# Mutating a minibinder against a Panacea domain protein

The site on this target, an antitoxin SocA-like Panacea domain-containing protein from Pseudomonadota, posed a mixed chemical problem. Its helices carried aromatic and aliphatic side chains, while the neighboring loops were rich in aspartate and glutamate. Burying nonpolar surface is generally favorable, but stripping water from a carboxylate is costly.

Target sequence: MAQPIQVANWFIKNLTDVDAGEVVTHLKVQKMLYFAQAWHLLGLERPLFDENFQAWPHGPVLPSVWQAFRDHRWNPIPAPEGDVEEGLDADTLGILQQVRAIYGAYSAKKLEEMSHAERPWLTARGDLAPEAFCNRIIPKADIVEYYTEVYGAMEDGEEVA

Starting binder, 92 residues: MSRREREVARVIDRYAGIGPSASKRTRMLRRIMVRALVRALPDAPSEEAVVRILDALEENPEEVIERLFPRRPPAQLLARIFVQLIRRRLRQ

The two are predicted to dock like this:
């Protein structure tokens, strides 16, 4: 089972393109982690990491990752040096590469909007005002149930999200 | 399920070792693959034609997945997961 910060560093390294001027912010990292966990849970039937997302106003957040990068605020996070793939098995790396390809092309704002449209975040928010802070947990089971329903009912070639 | 879908499903089940106790997730992957293979095959497909595509999928997943699900990244991800299921069975 991976550590959230290790997976965060994987996305930062694999989404940063110095030659193209592509940078990664904390908000984008958090959204990439959420979609990575969701697809890892659906696809491999086990969590990518053990920590649960909380239903913050700007979408699902891992507090450990927020703490690690809080000094960057909304500034780009520098690409990590060294090996970001140590200890990750091939099945997990395959999921991460596909999640990067699908979601990495979206802006952080678009990814936030996509997470706001999904039942796991909405259910955890309940009746809270849109800007109201909370630390409510988004249960892994709710993510699995939602993704199984959405993608289990998908007909040929249709996308629900 | 159509007759074509049932025939393809039977071959997939045998190939991947999918039985009646399969998980909800495994049944979902099966359904998606059945529909993709039926669409990829022109008529009532022979068992050999289905097996040949499955062999190719296991051997060259990136190329075959792109052909089965062109420009459909979420479906491609599900197909990649199905390949992992096949590979795990074949290793046993």
């Amino acid at each position: 089972m991976a550590q959230p910060i290790q997976v965060a560093n994987w996305f930062i390294k694999n989404l940063t393109d110095v030659d193209a001027g592509e940078v990664v912010t904390h908000l984008k990292v958090q959204k990439m982690l959420y979609f990575a966990q969701a697809w890892h849970l659906l696809g491999l039937e086990r969590p990518l990491f053990d920590e649960n997302f909380q239903a913050w106003p700007h979408g699902p957040v891992l507090p450990s990752v927020w703490q690690a990068f809080r000094d960057h605020r909304w500034n780009p996070i520098p690409a990590p040096e060294g090996d970001v793939e140590e200890g990750l098995d091939a099945d997990t790396l395959g999921i991460l590469q596909q999640v990067r390809a699908i979601y990495g092309a979206y802006s952080a704002k678009k990814l936030e909007e996509m997470s706001h449209a999904e039942r796991p975040w909405l259910t955890a928010r309940g009746d809270l005002a849109p800007e109201a802070f909370c630390n409510r947990i988004i249960p892994k089971a709710d993510i699995v149930e939602y993704y199984t329903e959405v993608y289990g009912a998908m007909e040929d070639g249709e996308e629900v999200a | 399920m159509s007759r074509r879908e049932r025939e393809v499903a039977r071959v997939i089940d045998r190939y991947a070792g999918i039985g009646p106790s399969a998980s909800k997730r495994t049944r979902m992957l099966r359904r998606i693959m059945v529909r993709a293979l039926v669409r990829a095959l022109p008529d009532a497909p022979s068992e050999e034609a289905v097996v040949r595509i499955l062999d190719a999928l296991e051997e060259n997943p990136e190329e075959v997945i792109e052909r089965l699900f062109p420009r459909r990244p979420p479906a491609q991800l599900l197909a990649r997961i199905f390949v992992q299921l096949i590979r795990r069975r074949l290793r046993q």

Nothing was measured experimentally; all structures and binding effects were computed predictions. A script chose the mutations and applied them to the parent, meaning the best design so far. Residues belong to the binder unless labeled as the target's.

## R25→T and M28→D

With R25→T and M28→D in helix 2, the binder was predicted to bind more loosely. The pair removed a positive charge and added a negative one, plausibly a poor match for an acidic site. Neither design could be placed reliably on the target, however, so contacts offered no explanation. The starting design remained the parent.

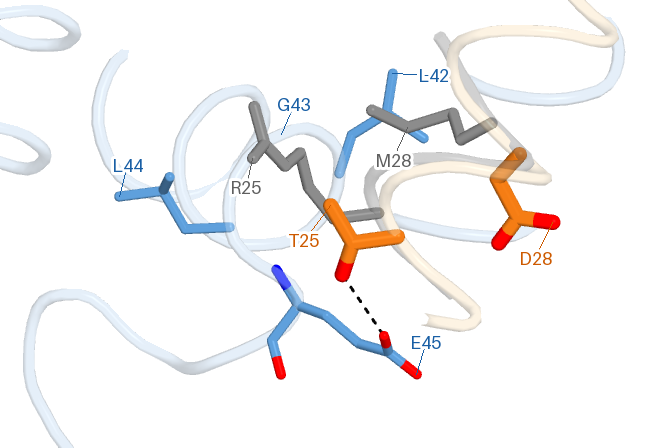
R25→T and M28→D near target L42, G43, L44 and E45, with the old binder laid onto the new pose (old side chains gray, new ones orange, target residues blue). These views use one predicted model apiece and draw its polar contacts as dashes; the text goes by what most predictions agree on, which may be fewer bonds.

## L37→F, P74→Y and L77→F

Predicted binding under L37→F, P74→Y and L77→F was greatly improved, and a well-defined complex emerged. In helix 5, Y74 lay against target W39, I102 and Y151, while F77 nestled among target W39, I95, Q98, V99 and I102. F37, in helix 2, made no lasting contact.

The two helix 5 rings probably helped by covering the nonpolar patch, although the three effects could not be separated. This variant became the parent.

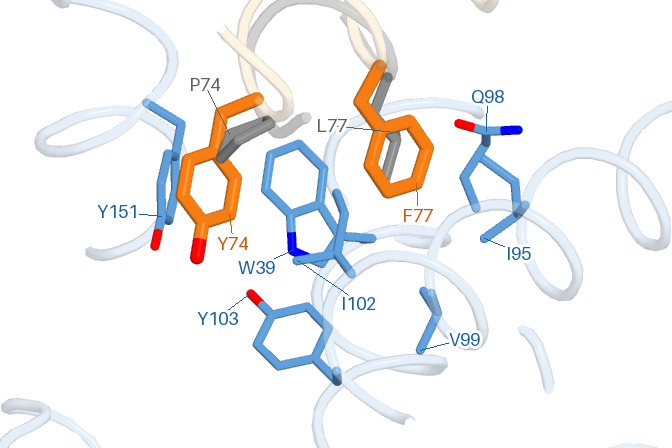
L77→F and P74→Y with target W39, I95, Q98, V99, I102 and Y151.

## R25→Y and R35→K

Carrying R25→Y and R35→K in helix 2, the binder was expected to attach far less firmly. R25 had formed a salt bridge with target E45 and a hydrogen bond to the backbone of target G43, whereas R35 only grazed target D156. The variant had no dependable binding geometry, perhaps because tyrosine could not replace the charge pair, and it was dropped.

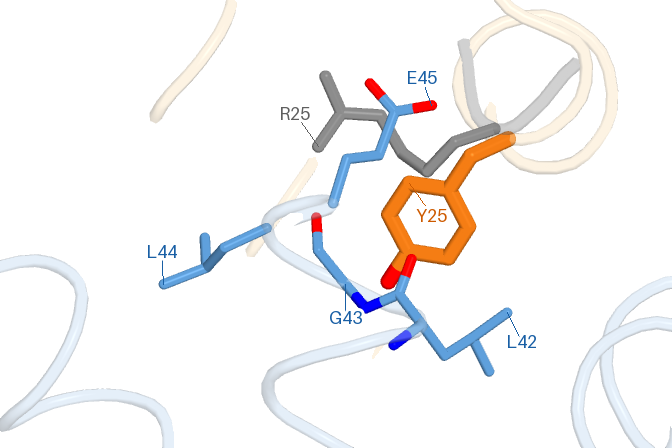
R25→Y, laid onto the parent's pose, near target L42, G43, L44 and E45.

## I81→M

Once I81→M was introduced in helix 5, the modelled binder held the target more loosely. Isoleucine had touched target G43 and I95; methionine kept the first but traded the second for target W39. Elsewhere, R72 gained a hydrogen bond to the backbone of target E155. The flexible methionine may have fitted less well than a compact, β-branched side chain. I81 stayed.

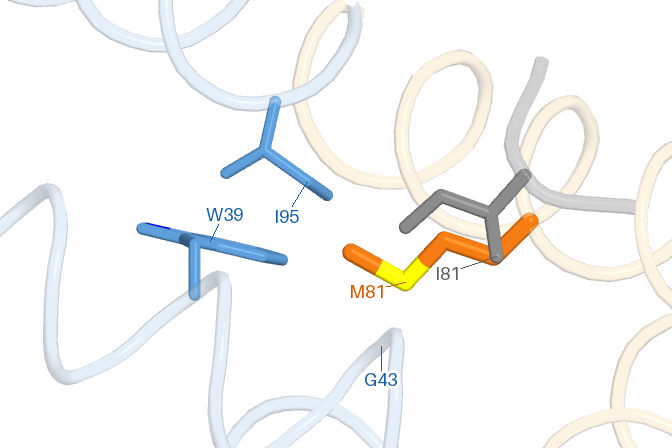
I81→M with target W39, G43 and I95.

## I32→V

Computed binding improved with I32→V in helix 2. Both side chains merely brushed target Y151, so local contacts did not explain the gain. Binder R39 newly rested against target D156, suggesting that the smaller residue let the helix settle differently. V32 was carried forward.

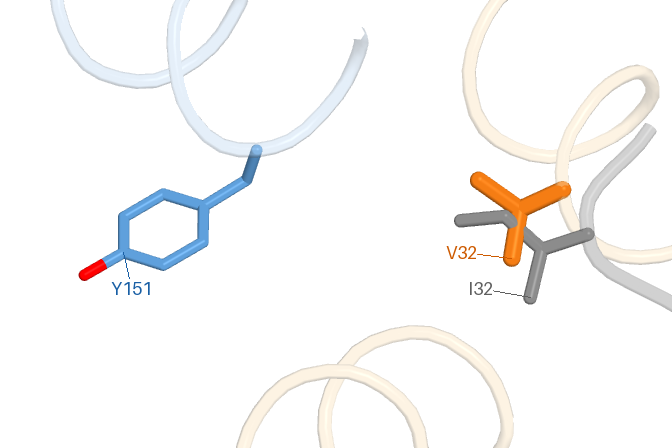
I32→V beside target Y151.

## R25→I, F77→Y and L78→V

Bearing R25→I, F77→Y and L78→V, the binder was predicted to attach much less firmly, and its placement became uncertain. Isoleucine could not reproduce the salt bridge from R25 to target E45. Tyrosine added a hydroxyl to the largely nonpolar surroundings of F77, and valine shortened L78, a helix 5 contact with target W39 and Y151. Any of these could have hurt, and none was kept.

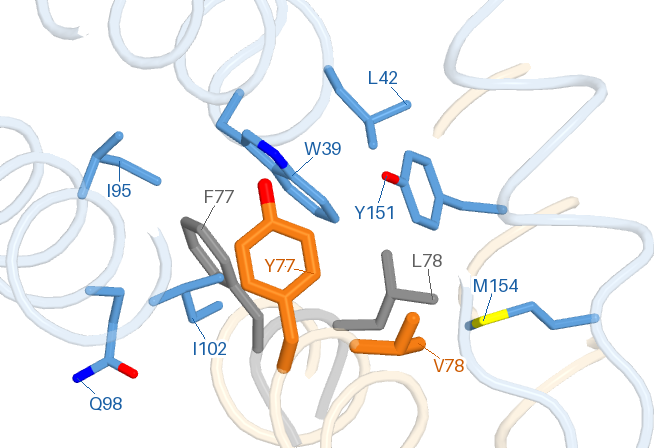
F77→Y and L78→V, laid onto the parent's pose, with target W39, I95, Q98, I102 and Y151.

## F77→D

With F77→D alone, the binder was computed to bind far more loosely. The ring had lain against target W39, I95, Q98, V99 and I102; with aspartate, no convincing complex formed. A small carboxylate would both cover less nonpolar surface and resist burial, which probably explained the loss. The parent retained F77.

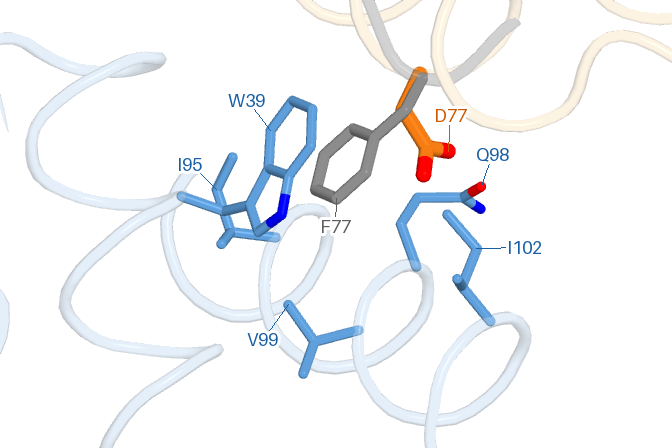
F77→D, laid onto the parent's pose, among target W39, I95, Q98, V99 and I102.

## I81→L

Predicted binding was impaired by I81→L. Leucine still reached target W39 and G43 but lost target I95, and the salt bridge between R88 and target D91 disappeared. Because leucine and isoleucine are isomers, shape was a likelier cause than hydrophobicity. The parent was unchanged.

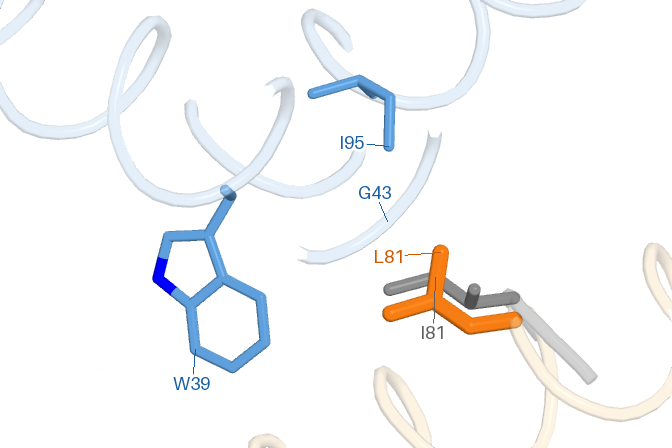
I81→L with target W39, G43 and I95.

## V32→A and R35→Y

Carrying V32→A and R35→Y in helix 2, the binder was expected to hold on far less firmly. Position 32 shifted its faint contact from target Y151 to target E155. R35 had been forming a salt bridge with target E155, whereas Y35 simply leaned on target E155 and D156. Both R39 and R72 lost contact with target D156, including the R39 salt bridge. Poorer charge pairing with the acidic loop was a plausible cause, and the variant was set aside.

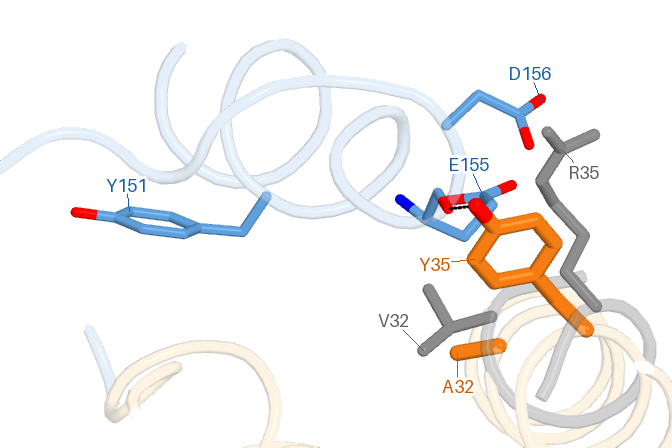
R35→Y and V32→A near target Y151, E155 and D156.

## V32→I and Y74→P

Once V32→I and Y74→P restored two starting residues, predicted binding became much looser. Y74 had contacted target W39, I102, Y151, M154 and E159, and its backbone had hydrogen-bonded to that glutamate. Proline offered neither an aromatic ring nor a backbone NH, and the variant found no reliable position. Since I32 had already fared worse than valine, both reversions may have contributed. Neither was kept.

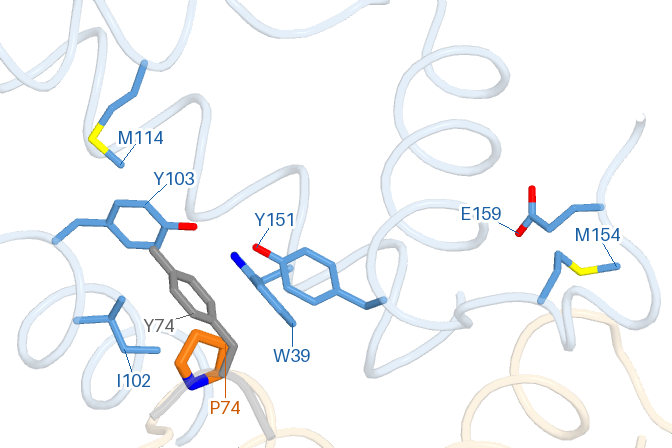
Y74→P with target W39, I102, Y151, M154 and E159.

## K24→S, P73→I and Y74→N

Modelled binding under K24→S, P73→I and Y74→N was severely impaired, leaving no well-defined interface. In the parent, K24 in helix 2 had touched target T148, and P73 in helix 5 had touched target I102. A small, polar asparagine probably could not cover the broad surface beneath Y74, though the other mutations might have shared the blame. The parent stood.

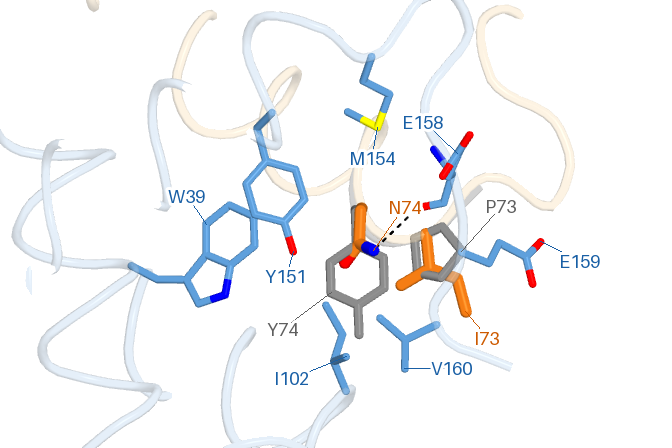
Y74→N and P73→I near target W39, I102, Y151, M154 and E159.

## V34→A and V83→L

With V34→A in helix 2 and V83→L in helix 5, the binder was predicted to attach more firmly. Neither position touched the target consistently, before or after, so direct contacts left the gain unexplained. Altered packing within the binder was one possibility. Both mutations passed into the new parent.

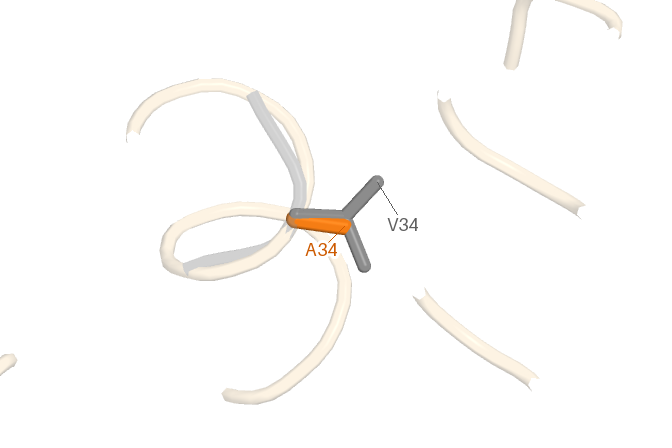
V34→A, with no target residue near enough to be drawn.

## R72→H and F77→Y

After R72→H and F77→Y, the binder was computed to bind much more loosely and could no longer be placed with confidence. From its loop, R72 had formed salt bridges with target D156 and E159, which a shorter, mostly neutral histidine was unlikely to maintain. Tyrosine again added a hydroxyl to the ring that had covered the target's nonpolar patch. Its effect was not isolated, and both mutations were discarded.

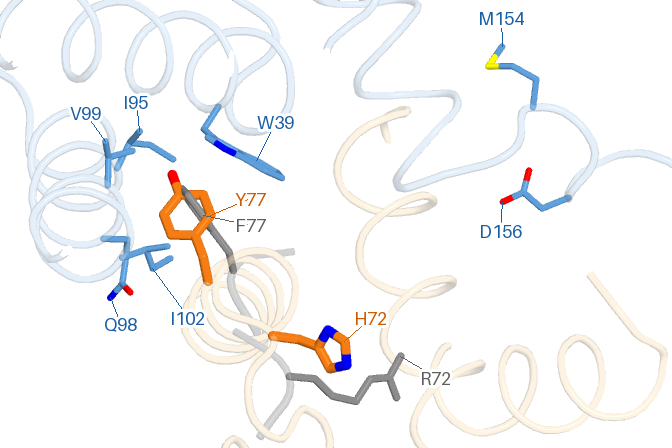
F77→Y and R72→H with target W39, I95, Q98, V99, I102 and D156.

## R31→A, R71→G and I81→L

Predicted binding under R31→A, R71→G and I81→L was roughly preserved. In helix 2, alanine gave up the marginal contact of R31 with target G152, while loop position 71 had no steady partner either way. In this parent, I81 touched only target W39 and G43; leucine added target L42 and I95. R35 also gained a hydrogen bond to the backbone of target G152.

Leucine had been unfavorable earlier, so either its fit depended on context or the other mutations compensated. The parent was retained.

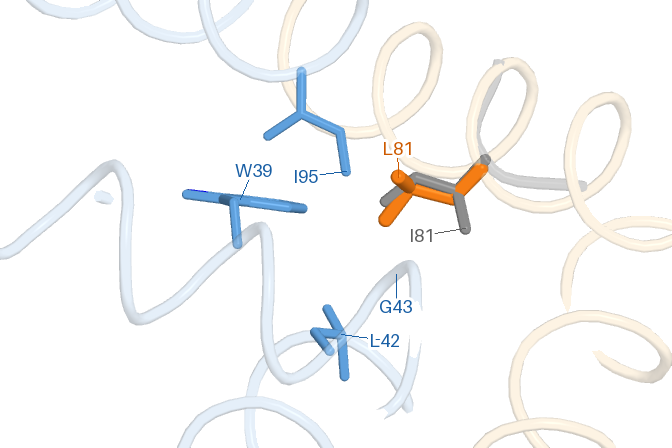
I81→L with target W39, L42, G43 and I95.

## I53→L and L83→V

Carrying I53→L in helix 3 and L83→V in helix 5, the binder was expected to attach about as firmly as before. Neither position engaged the target, although P73 lost contact with target E159 and Q84 stopped packing against target D91. Tolerance of V83 hinted that V34→A had supplied the earlier gain, but I53→L clouded that comparison. The parent stayed.

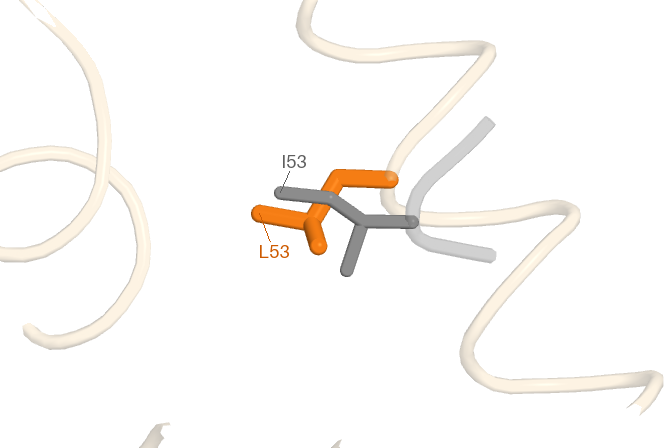
I53→L, with no target residue close enough to show.

## P73→L

With P73→L in helix 5, the binder was predicted to bind more loosely. Proline had touched target I102 and E159, and leucine kept only the former. The rigid proline may have helped position the start of the helix beside the acidic loop. P73 was kept.

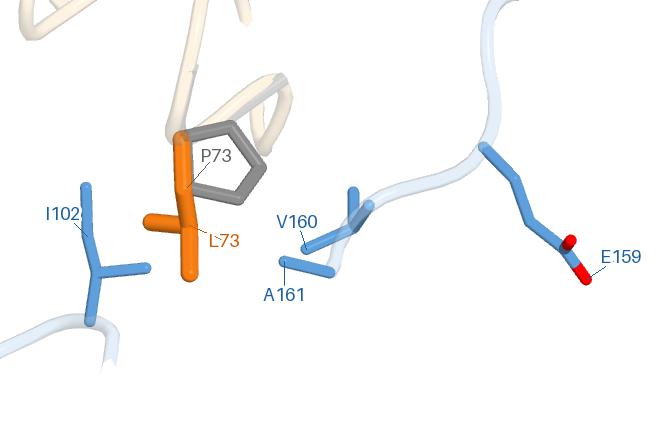
P73→L near target I102, E159, V160 and A161.

## What the target wanted from a binder

The best design combined I32→V, V34→A, L37→F, P74→Y, L77→F and V83→L. It was predicted to bind far better than the start, through a confidently modelled interface.

Final sequence: MSRREREVARVIDRYAGIGPSASKRTRMLRRVMARAFVRALPDAPSEEAVVRILDALEENPEEVIERLFPRRPYAQFLARIFLQLIRRRLRQ

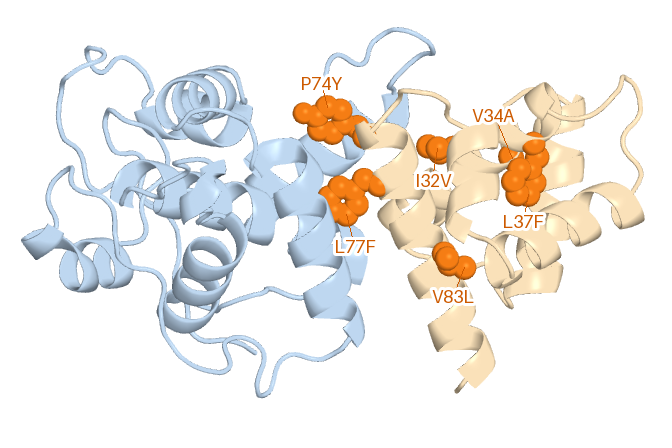
The whole final complex, with the target pale blue, the binder pale orange and side chains that differ from the start as orange spheres.

The predictions favored an aromatic center on helix 5, with Y74 and F77 covering the patch around target W39 and I102. Nonpolar neighbors completed it: proline at 73, leucine at 78 and preferably isoleucine at 81.

Around that center, they favored arginines facing acids: R25 with target E45, R39 and R72 with the target loop bearing D156 and E159, and R88 with target D91. Hydrogen bonds from S23, R80, Q84 and the backbone at 74 and 75 filled out the rim. The smaller valine was preferred at 32, and possibly alanine at 34.

The predictions argued directly against aspartate at 77, methionine at 81 and leucine at 73. Less directly, because those mutations came in groups, they also argued against tyrosine at 77, losing the aromatic ring at 74, or removing arginines that paired with the target's carboxylates.